Client: The target is an antitoxin Xre/MbcA/ParS-like toxin-binding domain-containing protein from Gammaproteobacteria: MTQKMNLEDRIALTRAIVGLLDSWGLGAAEQIALLALPEGTRPGAVRQYRQSTPFPESAQLMERIEHLIGIADALRTSYPHNAHMGNIWMNRVNHRFDNRTPLRAMLEDGLGGIIAVRTHLDCAYDWHISGSGAKPG

The starting nanobody is: DVQLQESGGGLVQAGGSLRLSCAASGSIDSFHVLGWWRQAPGKEREFVARINSNGDTDLADSVKGRFTISIDSAENTLALQMNRLKPEDTAVYYCFALRSRLYWGQGTQVTVSS

Folding the sequences together gives this model.
């Protein structure tokens, strides 16, 4: 589906992803950085993406989107009884990310940070059950 | 696969109200983003409203103050309350949802007569 989307689906996905990142508390500049939008993209572009402009066609962008959706899925799996705990976790300082928030780690470390956060959430399931901190994964 | 089914469409006089519902084949709370789009005859599908899993909402300027989007966890449905309807609100209304990918409903017709 992600490889062969018509314009309407691209616009709908674009608006949905911006909405997801808004829910994590990211401002326009942070969303541009997290999605690796082209150099020179201005905060005003995010307003256009909320309306009727699709993201640029880019394999790098789509890879980041897929991982960000995967993080959202993992947060839901880790906190099935409280939908807001995922947002709280994303915004709390975590020693596993060099005493940064998971969001900060993703913004600073790029795709590697995004993958690290996603991987950590799989390992944090074991921590949640055991009552200890997340294990290296 | 996720299946989405809209209901509640119909014919209503201008100034009237209508409530659309969208049922999902799984838990409505499992989606990251839910919303409504609409398509009038001969026009492109356009955004109407969105609600995130944390309850934050966004509405198109053309419907702000008239439409409200909400999740009814007890009924396991997404809802769109449409008040003060105008003939230009006439369209097929589609439910959409984001989880692992985008899902669309089949659409429900809303017709607003003058």
């Amino acid at each position: 589906m992600t490889q062969k989307m018509n314009l309407e689906d691209r616009i709908a996905l674009t608006r949905a992803i911006v909405g997801l990142l808004d829910s994590w508390g990211l401002g326009a500049a942070e969303q541009i950085a997290l999605l690796a939008l082209p150099e020179g993209t201005r905060p005003g572009a995010v307003r256009q993406y909320r309306q009727s402009t699709p993201f640029p066609e880019s394999a790098q962008l789509m890879e980041r989107i897929e991982h960000l959706i995967g993080i959202a899925d993992a947060l839901r799996t880790s906190y099935p009884h409280n939908a807001h705990m995922g947002n709280i976790w994303m915004n709390r300082v975590n020693h596993r990310f060099d005493n940064r928030t998971p969001l900060r780690a993703m913004l600073e470390d790029g795709l590697g940070g995004i993958i690290a956060v996603r991987t950590h959430l799989d390992c944090a399931y074991d921590w949640h059950i055991s009552g200890s901190g997340a294990k290296p994964g | 696969d996720v299946q989405l089914q809209e209901s509640g469409g119909g014919l209503v006089q201008a100034g009237g109200s209508l409530r659309l519902s969208c049922a999902a084949s799984g838990s409505i709370d499992s989606f990251h983003v839910l919303g409504w789009w609409r398509q009038a005859p001969g026009k492109e599908r356009e955004f109407v409203a969105r609600i995130n899993s944390n309850g934050d909402t966004d509405l198109a300027d053309s419907v702000k103050g008239r439409f409200t989007i909400s999740i009814d966890s007890a009924e396991n449905t997404l809802a769109l309350q449409m008040n003060r309807l105008k003939p230009e609100d006439t369209a097929v209304y589609y439910c959409f949802a984001l989880r692992s990918r985008l899902y669309w409903g089949q659409g429900t017709q809303v017709t607003v007569s003058s």

How does it sit?

Consultant: All structures and binding effects here are computed, not measured. Numbering runs sequentially along each chain.

The nanobody lies against target helices. Its framework residues Trp37, Phe47 and Trp104 together cover target Ile11, Ala12 and Arg15, while its Val33, Leu98 and Leu102 meet target Leu13, Ala16 and Leu20. CDR1 hydrogen-bonds to target Asp73 and Arg76.

Client: What about isoleucine in place of Val33 and tryptophan in place of the binder's Arg50?

Consultant: Val33 in CDR1 rests on target Ala16 and Leu20, and Arg50 in CDR2 on target Gly19. The variant is inferior by the score. It has no reliable pose, possibly because added bulk crowds the helix.

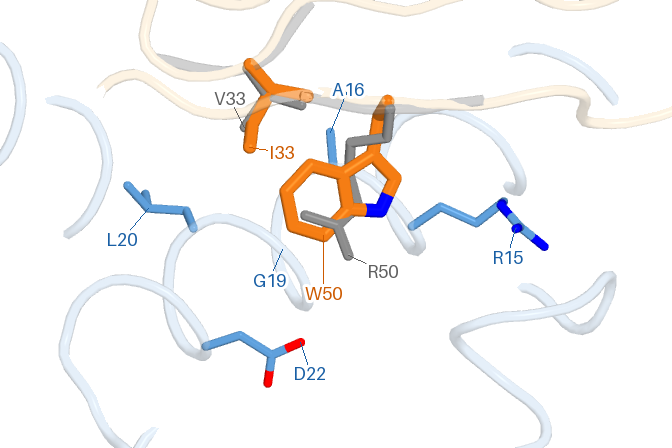
Ile33 and Trp50 overlaid on the parent's pose near target Ala16, Gly19 and Leu20, with old side chains gray, new ones orange and target residues blue. The close-ups each come from a single predicted structure, whose polar contacts are dashed; the text goes by what most predictions agree on, which may be fewer bonds.

Client: Isoleucine in place of Leu98 and histidine in place of Arg99?

Consultant: In CDR3, Leu98 meets target Ala16, and Arg99 grazes target Ile69 and Asp73. The pair is predicted to be deleterious. Placement is uncertain; altered branching or lost charge could be responsible.

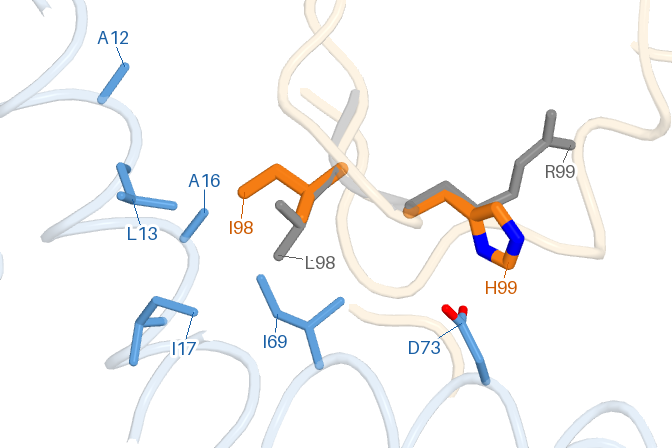
Ile98 and His99 overlaid on the parent's pose near target Ala16, Ile69 and Asp73.

Client: Asparagine in place of Asp29 and glutamate in place of Asp58?

Consultant: Asp29 in CDR1 makes a backbone hydrogen bond to target Arg76; Asp58 in CDR2 skims target Arg15. The modelled interaction gets stronger, making this the parent for further substitutions. Asn29 keeps the bond, and Glu58 brushes target Arg15 and Arg50, so its longer reach toward positive charge may help.

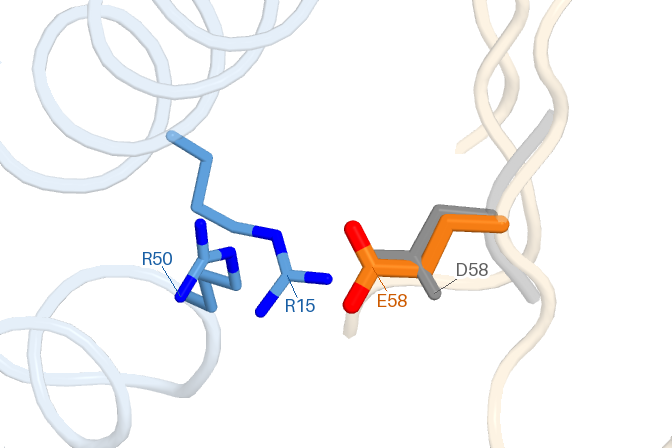
Glutamate in place of Asp58, with target Arg15 and Arg50.

Client: Tyrosine in place of Arg99 and arginine in place of Ser100?

Consultant: Both original residues graze target Ile69, and Arg99 also target Asp73. This is computed to be favorable and is carried forward. Tyr99 stays peripheral, while Arg100 forms a salt bridge with target Asp73, plausibly outweighing binder His32's lost hydrogen bond there.

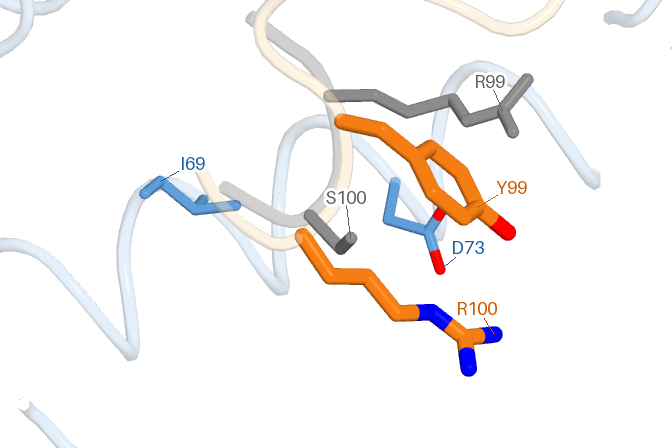
Substituted Tyr99 and Arg100, with target Ile69 and Asp73.

Client: Arginine in place of Ser53 and threonine in place of Leu98?

Consultant: Ser53 in CDR2 lies against target Arg76; Leu98 lightly contacts target Leu13, Ala16, Ile17 and Ile69. These substitutions are expected to reduce affinity sharply. No dependable pose emerges, but charge repulsion and a hydroxyl in a hydrophobic patch are both plausible causes.

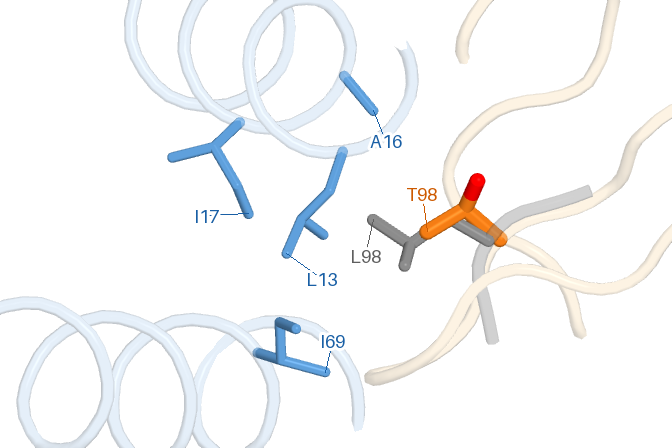
Thr98 overlaid on the parent's pose near target Leu13, Ala16, Ile17 and Ile69.

Client: Aspartate in place of Asn52, alanine in place of Glu58 and glutamate in place of Arg100?

Consultant: In this parent, Asn52 in CDR2 hydrogen-bonds to target Gly19's backbone, while Glu58 and Arg100 form salt bridges with target Arg15 and Asp73, respectively. The variant is far inferior by the score. Its pose is unresolved, perhaps because both charge pairs are removed.

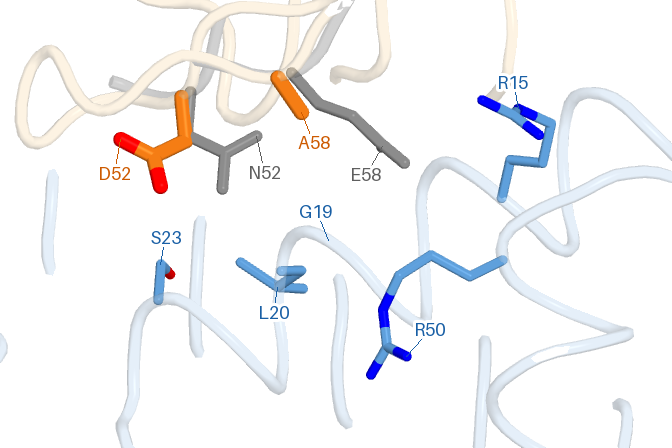
Substituted Asp52 and Ala58, with target Arg15, Gly19 and Ser23.

Client: Arginine in place of Ser30 and aspartate in place of Ser53?

Consultant: Ser30 in CDR1 brushes target Arg76, and Ser53 leans on it. The pair is predicted to be neutral, so the parent stays. The new residues make much the same contacts.

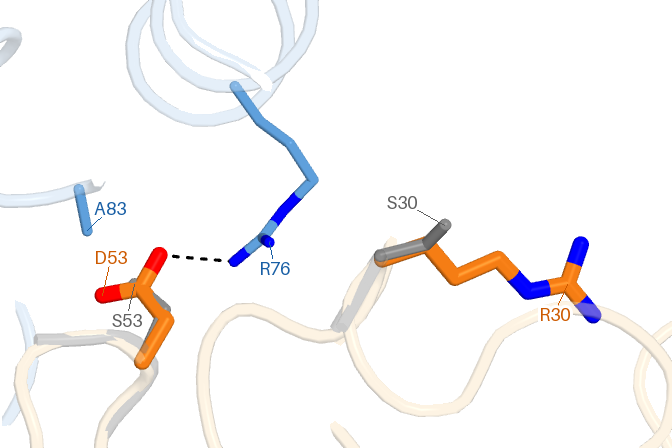
Substituted Arg30 and Asp53, with target Arg76 and Ala83.

Client: Alanine in place of Glu58, with phenylalanine in place of both Leu98 and Tyr99?

Consultant: Glu58 pairs with target Arg15, Leu98 borders the hydrophobic patch, and Tyr99 skims target Ile69 and Asp73. The modelled interaction gets much weaker. Without a trustworthy pose, a lost salt bridge and crowding remain guesses.

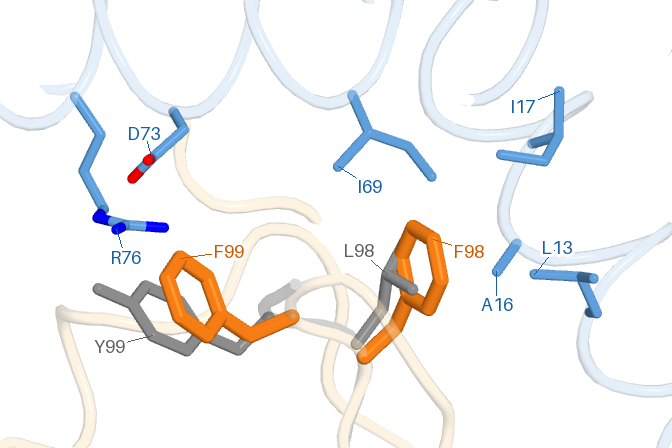
Substituted Phe98 and Phe99, with target Ala16, Ile69 and Asp73.

Client: Arginine in place of Ser30, aspartate in place of Asn52 and leucine in place of Asn54?

Consultant: Ser30 grazes target Arg76, Asn52 bonds to target Gly19, and Asn54 in CDR2 just reaches target Ser23, Ala83 and His84. Superior by the score, this variant becomes the parent. Arg30 hydrogen-bonds to target Thr77, Asp52 only brushes target Ser23, and Leu54 settles against all three neighbors. Nonpolar packing and the new bond may together outweigh the lost one.

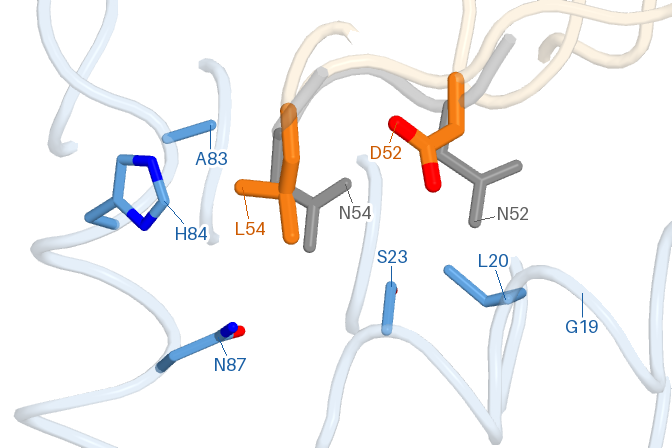
Substituted Leu54 and Asp52, with target Gly19, Ser23, Ala83 and His84.

Client: Proline in place of Leu98, histidine in place of Tyr99 and glycine in place of Arg100?

Consultant: Leu98 sits against target Ala16 and Ile69, Tyr99 is peripheral, and Arg100 pairs with target Asp73. This is computed to be highly unfavorable. No credible pose results; proline and glycine may distort CDR3 while removing its contacts.

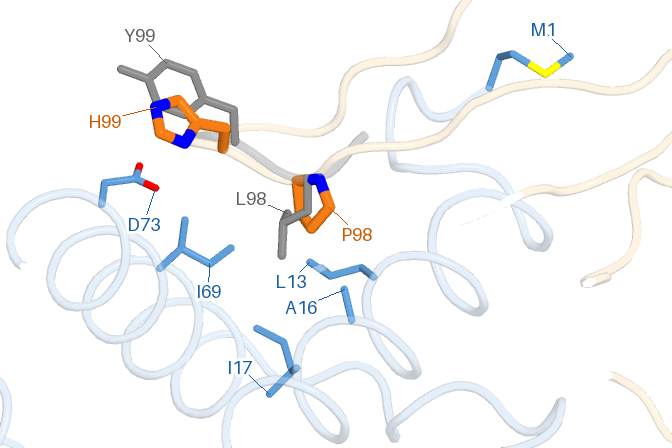
Substituted Pro98 and His99, with target Ala16, Ile69 and Asp73.

Client: Isoleucine in place of Leu98, glutamate in place of Tyr99 and lysine in place of Arg100?

Consultant: The starting contacts are the same, and the combination is predicted to be strongly deleterious. Placement is again unreliable. Isoleucine may fit poorly, or glutamate may repel target Asp73.

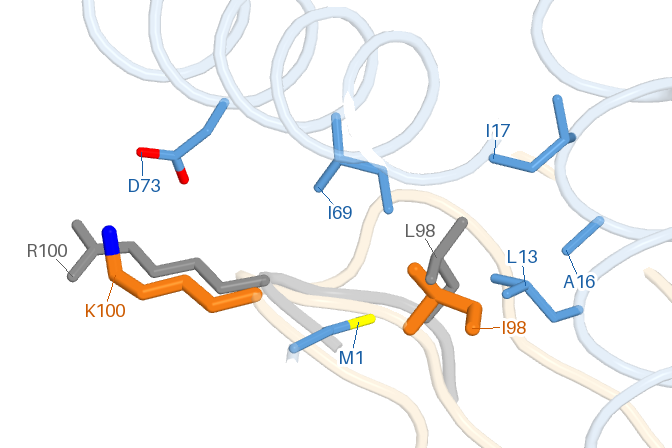
Substituted Ile98 and Lys100, with target Ala16, Ile69 and Asp73.

Client: Glutamine in place of Arg30 and aspartate in place of Ser53?

Consultant: Arg30 bonds to target Thr77; Ser53 skims target Arg76 and Ala83. By the score, the variant is far inferior. The Thr77 bond goes, yet target Arg76 gains a salt bridge from Asp53 and hydrogen bonds from binder Gln30, Phe31 and His32. The contacts don't explain so large a decline.

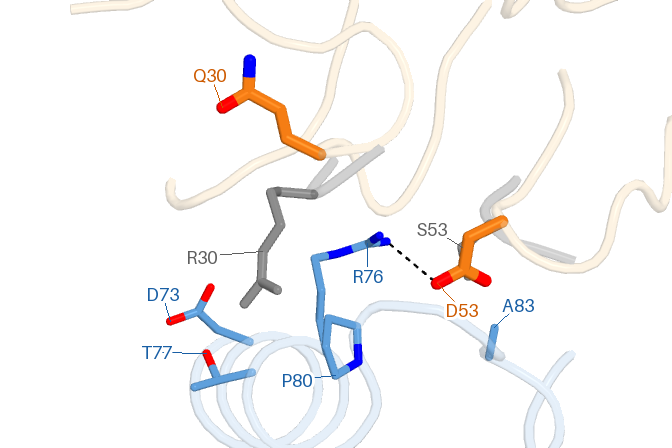
Substituted Gln30 and Asp53, with target Arg76, Thr77 and Ala83.

Client: Threonine in place of Leu34?

Consultant: This CDR1 residue has no persistent target contact. The substitution is expected to enhance affinity and is kept. Thr34 also stays off the target, but binder Arg30 gains a hydrogen bond to target Asp73's backbone, suggesting an indirect effect on loop position.

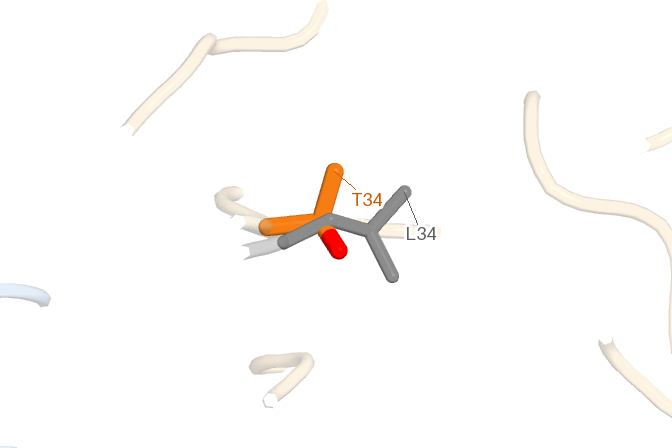
Threonine in place of Leu34, with no target residue close enough to draw.

Client: Serine in place of Asp52?

Consultant: Asp52 only grazes target Ser23. The modelled interaction gets weaker. Ser52 makes no lasting contact, and binder Arg30 loses its bond to target Asp73's backbone and its packing against target Arg76. Aspartate may therefore help position CDR1.

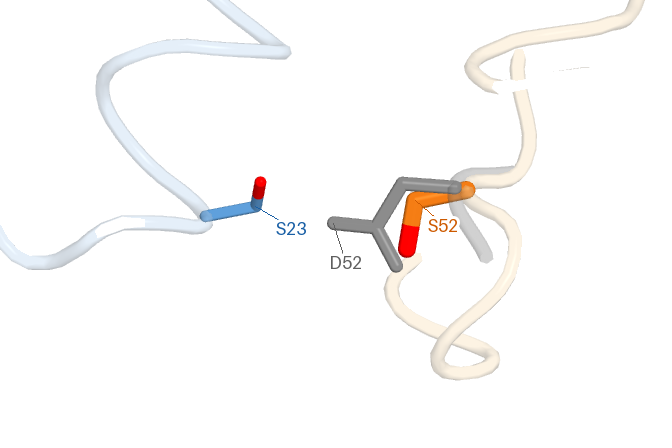
Serine in place of Asp52, with target Ser23.

Client: Tryptophan in place of Glu58 and phenylalanine in place of Leu98?

Consultant: Glu58 pairs with target Arg15, and Leu98 rests on target Ala16. The result is computed to be very unfavorable. With no settled pose, either lost charge or aromatic bulk could explain it.

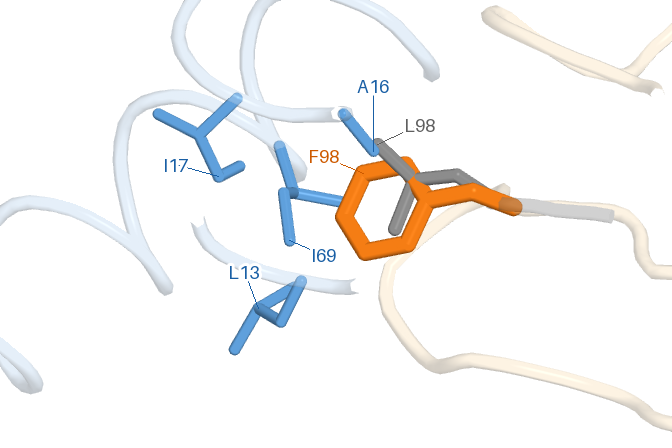
Phe98 overlaid on the parent's pose near target Leu13, Ala16, Ile17 and Ile69.

Client: Histidine in place of the binder's Arg50 and serine in place of Tyr99?

Consultant: Arg50 hydrogen-bonds to target Arg15's backbone; Tyr99 brushes target Ile69 and Asp73. The pair is predicted to be beneficial and is kept. Both new residues touch only lightly, but binder His32 regains its bond to target Asp73, and Val33 meets target Gly19. Smaller side chains may allow closer seating, although binder Arg30 loses its hydrogen bond and salt bridge to target Asp73, and Glu58 nears the like-charged target Asp22.

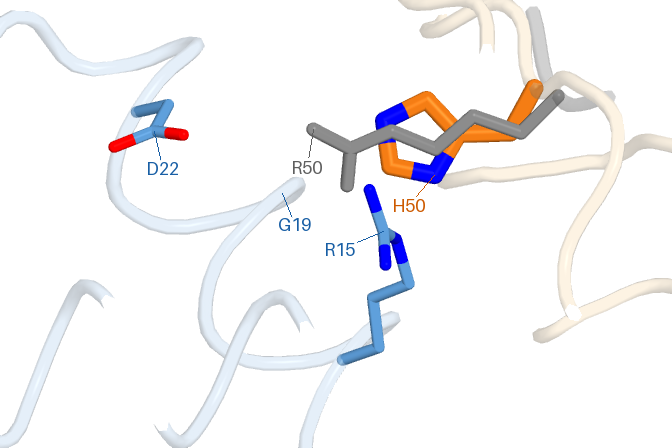
Histidine in place of binder Arg50, with target Arg15, Gly19 and Asp22.

Client: Which design is best overall?

Consultant: That variant, far superior to the start by the score, with a confidently predicted interface. It carries Asn29, Arg30, Thr34, His50, Asp52, Leu54, Glu58, Ser99 and Arg100: DVQLQESGGGLVQAGGSLRLSCAASGSINRFHVTGWWRQAPGKEREFVAHIDSLGDTELADSVKGRFTISIDSAENTLALQMNRLKPEDTAVYYCFALSRRLYWGQGTQVTVSS

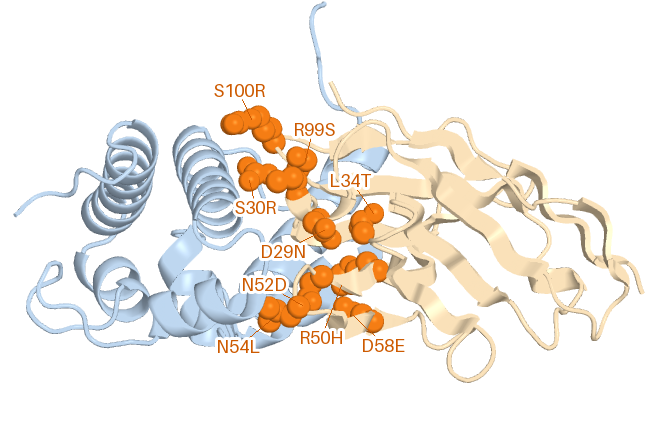
The final complex, target pale blue and binder pale orange, with side chains differing from the start as orange spheres.

Client: What does this target want from a binder?

Consultant: The predictions favor a hydrophobic center of Val33, Trp37, Phe47, Leu98, Leu102 and Trp104 along the helix bearing target Ala12 and Ala16. Around it, they favor hydrogen bonds from binder Asn29, Arg30 and His32 to target Arg76, Thr77 and Asp73, leucine at 54 against target Ala83 and His84, and glutamate at 58 facing target Arg15. Binder Thr34 and Asp52 appear to help indirectly, and smaller residues at 50 and 99 do well together.

They discourage replacing Leu98, Glu58 or Arg100, or enlarging 33 and 50 together, though each of those substitutions comes with others, so individual blame is uncertain. Extra bonds to target Arg76 do not by themselves ensure stronger predicted binding.